# Side-chain preferences at a nanobody interface with a DUF86 protein

The starting design is a nanobody (VHH) of 119 residues, modelled against a helical face of a DUF86 domain-containing protein from Aquificota. All structures and binding effects described here are inferred by computation, not measured.

Target sequence: MTNSLLFLEDMLFRTLSKEIEERHREVLALYSHDLEITNIANSIKRLCDHIFEIYKGIPDPSRKLDENLYSTLYYLLKDMSITLYDLTIAEGEQLYYVISSAYQKLNGAANLLERLML

Starting design: QVQLQESGGGLVQPGGSLRLSCAASGFTISGLAMYWVRQAPEKGLEWVSTIIGPGDRTYYKDSVKGRFTVSRDNAKNTLYLQMNSLKPEDAAQYYCATEKSSYSPSYYRGQGTQVTVSS

Computed backbone of the complex, before any changes:
Amino acid sequence: MTNSLLFLEDMLFRTLSKEIEERHREVLALYSHDLEITNIANSIKRLCDHIFEIYKGIPDPSRKLDENLYSTLYYLLKDMSITLYDLTIAEGEQLYYVISSAYQKLNGAANLLERLML
Amino acid sequence: QVQLQESGGGLVQPGGSLRLSCAASGFTISGLAMYWVRQAPEKGLEWVSTIIGPGDRTYYKDSVKGRFTVSRDNAKNTLYLQMNSLKPEDAAQYYCATEKSSYSPSYYRGQGTQVTVSS
């Protein structure tokens, strides 16, 4: 039985879910009157919620789970979590680059999920 | 060679304290998600605490909040769990675990250290 593997992988995704939710709130609090940044943060949150729904729909790992799918979903969540963090700490010109990077990452993630028919 | 080595377990009385250490070698822990999990006899694995970078935010199982503190020293490449006000239900083999990289759900886990709580 691989219950300990399922437990730890689930724990990794749950930790990211909590982290993304908290960082999303932090960005909204910091930029409450900036439509561009709040729209980006909300787009990130919606994408991550979609990825978590895909994760929840994956069958029991004891059924030989597709490791590439898990790694891809985890990668996308980590990338989005880091982007939200960068929005909380970026200053001046750095903020411009973080915003530009966020658009590229959101578009790339959406395209990847579409290619995987997810 | 990649290794996680737990230490600091032992026998304590209810209400006592222990500090667990998890020394990592062969890789750098900075920025990684790291976990404390525990397993009591005839029970499944139970999540205890998480520390995750960047920013080293911490999360705890409800039953240990306020009693346990997870931390790490990146310079010593070591994770810690300070356990205060220990209860009999905290007795277990404690393991540290970490993701293998910032972008992988794969993990390393140590051999564990035993915590026993009895009068």

Numbering is sequential along each chain and follows no antibody scheme. The binder's framework residues Val37, Leu45 and Trp47, with Tyr35 of CDR1, cover a hydrophobic patch around target Phe7, Met11 and Leu12. CDR2 meets a charged stretch of the target from Lys18 to Glu26, while CDR3 lies along target Tyr70, Tyr74, Tyr75 and Lys78. Each step mutates the working design, the best variant so far, and is judged against it.

## CDR3 beside target Tyr70

The first step changes binder Pro105 to Tyr, and the variant is predicted to bind better. Proline rests on target Tyr70, Ser71 and Tyr74, whereas tyrosine keeps Tyr70 and reaches Glu9 and Glu67. The larger ring may help by spanning neighbouring helices, although binder Arg57 and Tyr59 lose their polar links to target Glu22. Tyr105 is carried forward.

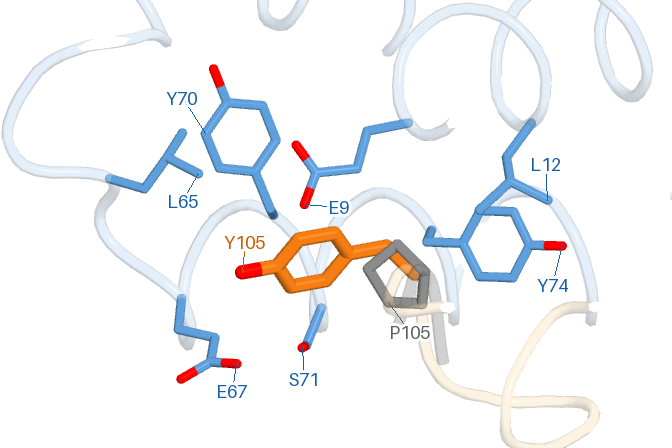
Pro105 to Tyr, with the old side chain in gray, the new in orange and target residues, including Glu9, Glu67 and Tyr70, in blue. These views use one predicted model apiece and draw its polar contacts as dashes; the text counts only contacts that most of the models share.

## CDR2 and the charged stretch

With binder Tyr59 changed to Trp, the modelled interface deteriorates. Tyrosine lies against target Lys18 and hydrogen-bonds to Glu19, an arrangement the bulkier indole may be unable to reproduce. The variant cannot be placed reliably on the target, so its contacts are unknown, and tyrosine stays.

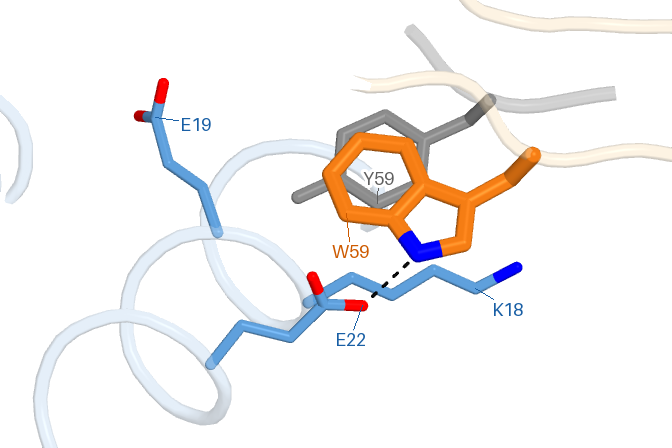
Tyr59 to Trp, with target Lys18, Glu19 and Glu22.

Mutating binder Gly55 to Trp gives a design that comes out behind in the prediction. Glycine only grazes target Tyr85, and the variant has no dependable model, so the contacts explain little. The loop may need glycine's small size or backbone freedom, and the mutation is dropped.

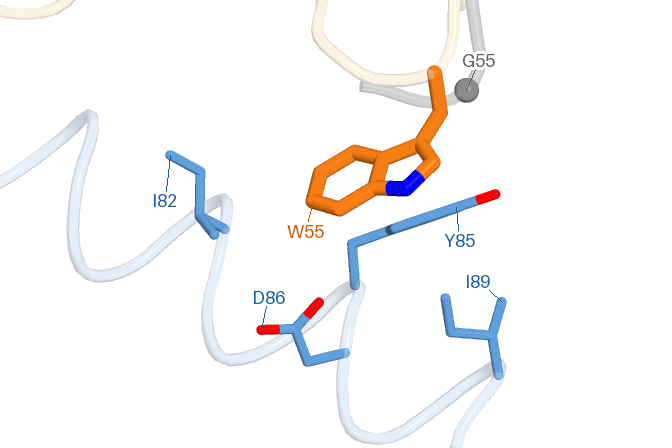
Gly55 to Trp, near target Ile82, Tyr85, Asp86 and Ile89.

When binder Arg57 is changed to Asp, the design is predicted to bind far worse. Arginine forms salt bridges with target Glu19 and Glu26, despite the like charge of target Arg23 nearby. No clear binding mode emerges for aspartate, which would presumably forfeit those bridges and repel the glutamates. Arg57 is retained.

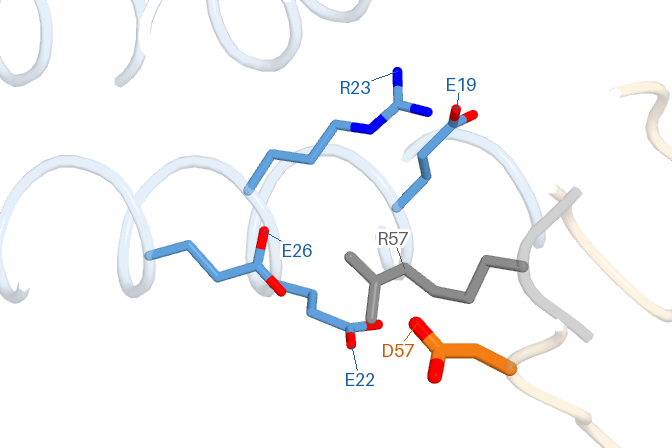
Arg57 to Asp, with target Glu19, Glu22, Arg23 and Glu26.

## Across CDR2 and CDR3

The next step pairs Tyr59 to Glu with Tyr105 to Ile in the binder, and the modelled interface deteriorates sharply. The variant's placement is uncertain. Glutamate would put a negative charge beside target Glu19, and isoleucine would remove the ring lying against target Glu9, Glu67 and Tyr70. Either could be responsible, and neither is kept.

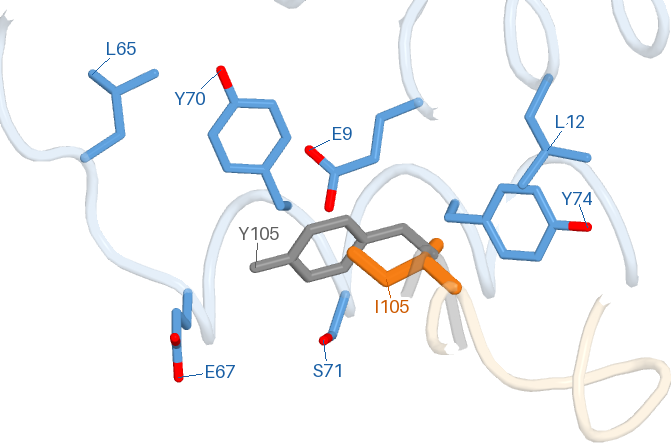
Tyr105 to Ile, among target residues including Glu9, Glu67, Tyr70 and Tyr74.

Changing binder Tyr103 to Gly together with Ser104 to Arg leaves the design behind in the prediction. Here Tyr103 only brushes target Ser71 and Tyr75, and Ser104 scarcely reaches target Tyr74. With no trustworthy structure for the variant, such light contacts do not explain the loss. Both mutations are set aside.

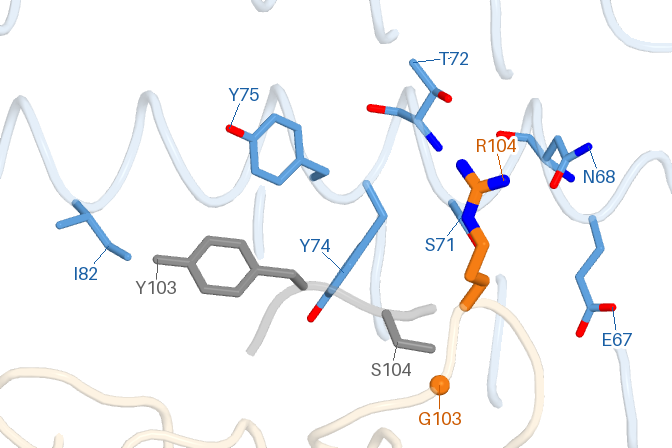
Tyr103 to Gly and Ser104 to Arg, laid onto the earlier design's pose near target Ser71, Tyr74 and Tyr75.

A binder combining Glu99 to Leu with Ser102 to Tyr is predicted to bind much worse. Glu99 hydrogen-bonds to target Tyr74 and forms a salt bridge with Lys78, while Ser102 merely skims those residues. Leucine can make neither polar interaction, a plausible cause, but the new geometry is unresolved and the tyrosine may contribute. The working design is unchanged.

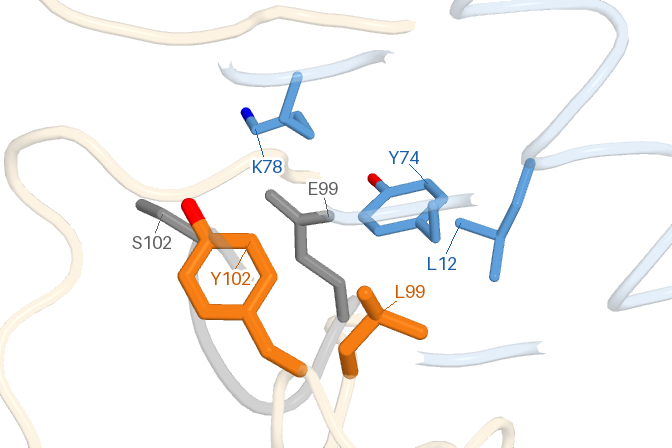
Glu99 to Leu and Ser102 to Tyr, with target Leu12, Tyr74 and Lys78.

The mutation of binder Gly55 to Arg comes out far behind in the prediction. Glycine has only its marginal contact with target Tyr85 to lose, and arginine's contacts cannot be assigned. As with tryptophan, bulk may disturb the loop, perhaps compounded by repulsion from target Arg23. Glycine remains.

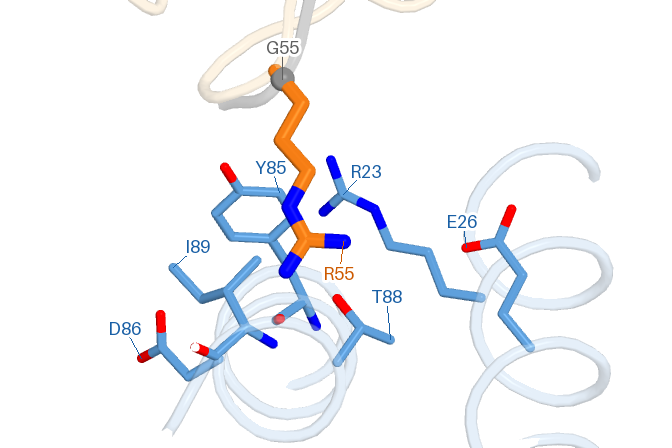
Gly55 to Arg, laid onto the earlier design's pose near target Arg23, Glu26, Tyr85 and Asp86.

## Packing by CDR1 and CDR2

On changing binder Tyr35 to His, the modelled interface deteriorates greatly. Tyrosine covers target Met11, Leu12 and Thr15. The variant yields no reliable complex, but a smaller, more polar ring probably suits this largely nonpolar surface less well. Tyr35 is kept.

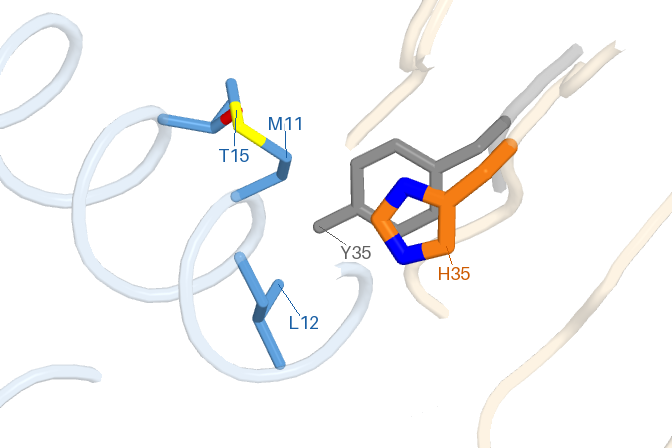
Tyr35 to His, with target Met11, Leu12 and Thr15.

With binder Pro54 mutated to Ile, the design is predicted to bind worse. Proline sits against target Ile82 and Tyr85, and its backbone hydrogen-bonds to target Arg23. Isoleucine is also hydrophobic, so the missing property may be proline's shape or rigidity, though no firm model confirms this. The mutation is discarded.

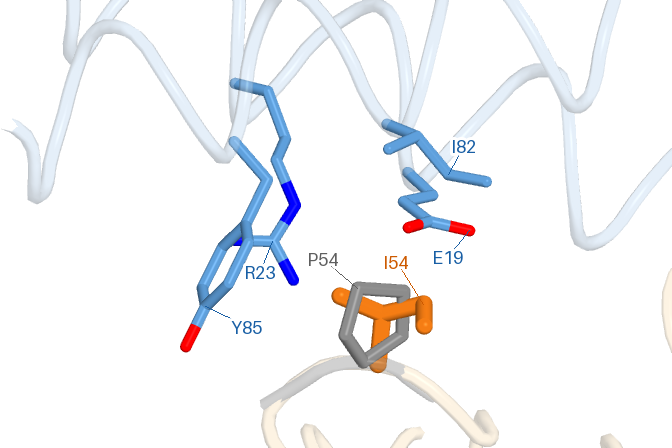
Pro54 to Ile, with target Glu19, Arg23, Ile82 and Tyr85.

## CDR3 along the target helices

The following step takes binder Ser102 to Pro, and the modelled interface improves. Where serine hardly meets target Tyr74 and Lys78, the proline backbone accepts a hydrogen bond from Lys78. Binder Tyr103 also settles against target Lys78 and Asp79, and binder Ile52 against target Glu19. Proline may hold CDR3 in a shape that fits the helix, and it joins the working design.

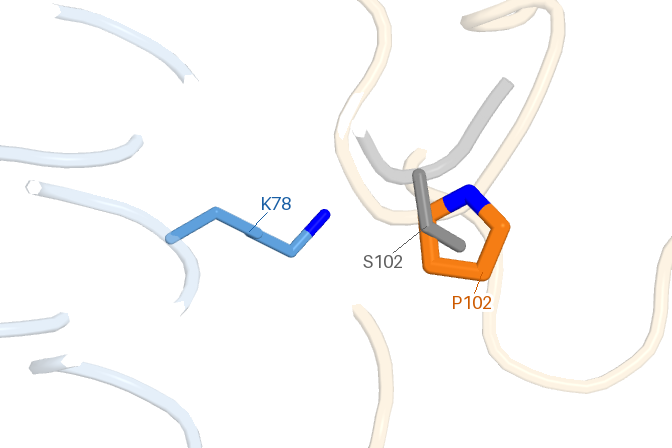
Ser102 to Pro, beside target Lys78.

Changing binder Tyr105 to Leu puts the variant far behind in the prediction. Tyrosine by now spans target Leu5, Glu9, Phe13, Tyr70, Ser71 and Tyr74. Leucine's position is undetermined, but the result suggests that this aromatic-rich site favors a broad ring over hydrophobicity alone. Tyr105 stays.

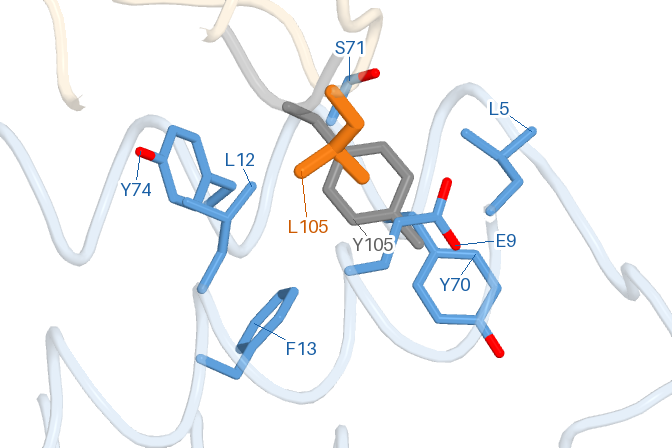
Tyr105 to Leu, among target residues including Glu9, Phe13, Tyr70 and Tyr74.

## Polar and aromatic contacts of CDR2 and CDR3

The binder with Arg57 changed to Gly is predicted to bind far worse. Arginine lies along target Glu19 and Glu22 and pairs its charge with Glu19 and Glu26. Although the variant lacks a convincing model, glycine adds no negative charge, so the loss of arginine itself appears costly. The working design keeps Arg57.

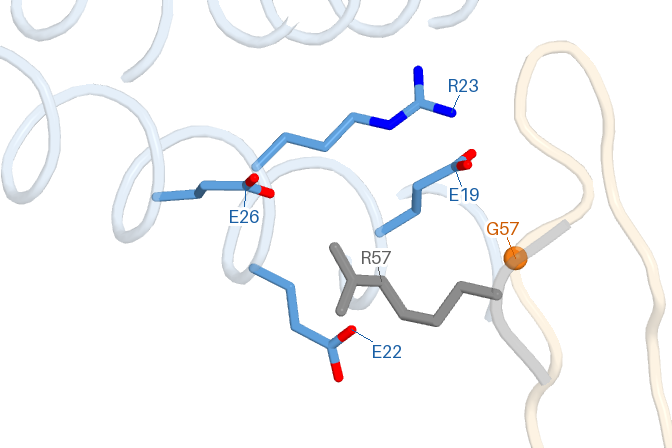
Arg57 to Gly, with target Glu19, Glu22, Arg23 and Glu26.

After binder Tyr103 is mutated to Arg, the modelled interface deteriorates severely. Tyrosine rests on target Tyr75, Lys78, Asp79 and Ile82 and hydrogen-bonds to Asp79, whereas arginine just grazes Tyr75, possibly repelled by Lys78. Binder Pro102 loses its bond to target Lys78, and binder Tyr105 and Val37 part from target Tyr74 and Leu8, respectively. Gains elsewhere, including a salt bridge from binder Arg57 to target Glu22, apparently do not compensate, and Tyr103 is retained.

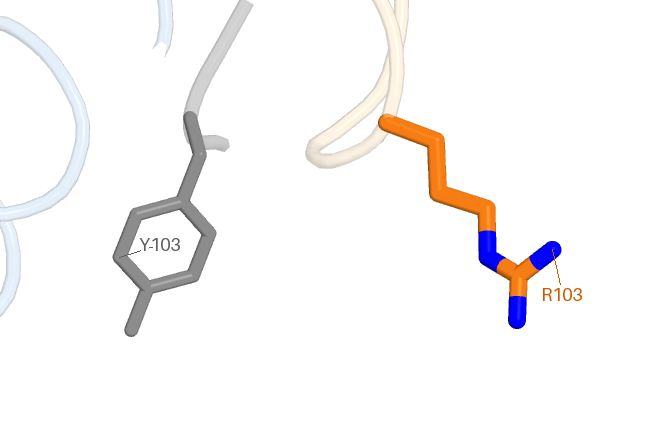
Tyr103 to Arg, with the old binder laid onto the new pose and no target residue close enough to be drawn.

Combining Gly53 to Tyr with Tyr59 to Gln gives a binder that comes out ahead in the prediction. Gly53 lightly touches target Arg23 and Lys78, and Tyr53 only brushes Arg23. Gln59 preserves the packing against target Lys18 but trades the hydrogen bond to Glu19 for one to the backbone of Thr15, which binder Trp47 now also contacts. A flexible, neutral amide may fit well here, although neither mutation can be credited alone. Both are carried forward.

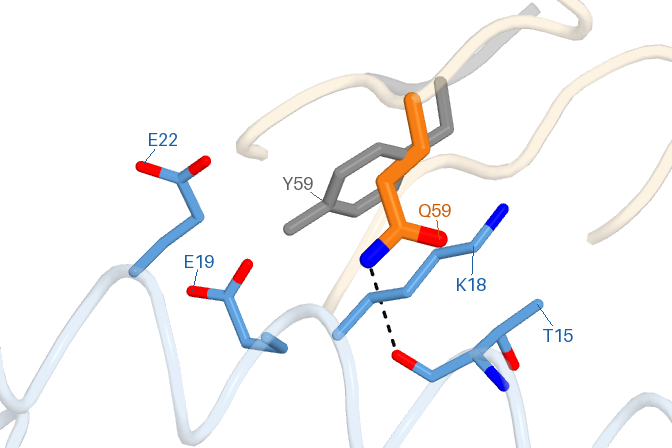
Tyr59 to Gln, with target Thr15, Lys18, Glu19 and Glu22.

When binder Pro54 to Glu accompanies Tyr105 to Leu, the design is predicted to bind much worse. The pair replaces a proline engaging target Arg23 and Tyr85 and a ring reaching from target Glu9 to Tyr74, and no credible complex results. Leucine was already very costly on its own, so glutamate's share is unclear. Neither is adopted.

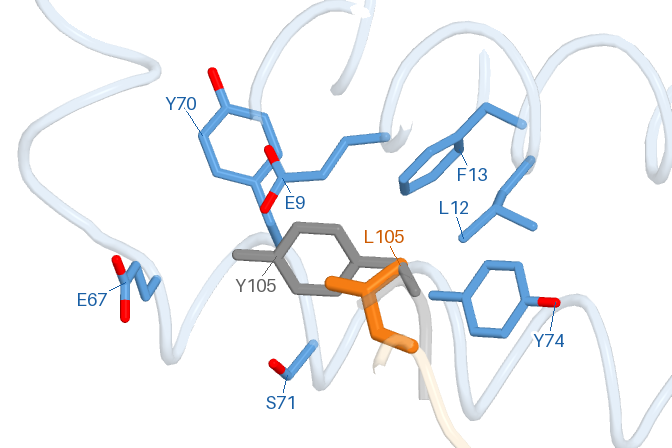
Tyr105 to Leu, near target Glu9, Phe13, Glu67, Tyr70 and Tyr74.

## The interface as a whole

The best design of the series carries Gly53 to Tyr, Tyr59 to Gln, Ser102 to Pro and Pro105 to Tyr. It is predicted to bind far better than the start, and its interface is modelled with confidence.

Final design: QVQLQESGGGLVQPGGSLRLSCAASGFTISGLAMYWVRQAPEKGLEWVSTIIYPGDRTQYKDSVKGRFTVSRDNAKNTLYLQMNSLKPEDAAQYYCATEKSPYSYSYYRGQGTQVTVSS

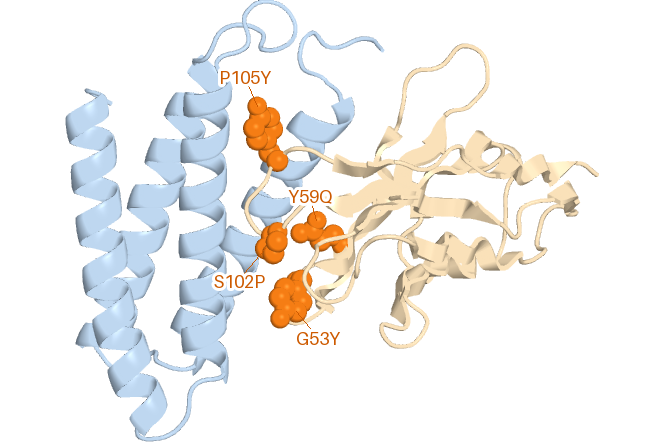
The final complex, with the target in pale blue, the binder in pale orange and side chains that differ from the start as orange spheres.

The predictions favor a binder with tyrosine at 35 over target Met11 and Leu12, at 103 against target Lys78 and Asp79, and at 105 among target Phe13, Tyr70 and Tyr74. They also favor a long, positive side chain at 57, facing target Glu19 and Glu26, and loops shaped by Pro54, Gly55 and Pro102. Support for binder Glu99 opposite target Lys78, and for binder Tyr53 and Gln59, comes only from paired mutations, while the hydrophobic framework contacts remain untested.

On the same computed evidence, a binder should avoid large side chains at 55, tryptophan at 59, isoleucine at 54, histidine at 35, arginine at 103, leucine at 105 and loss of the positive charge at 57.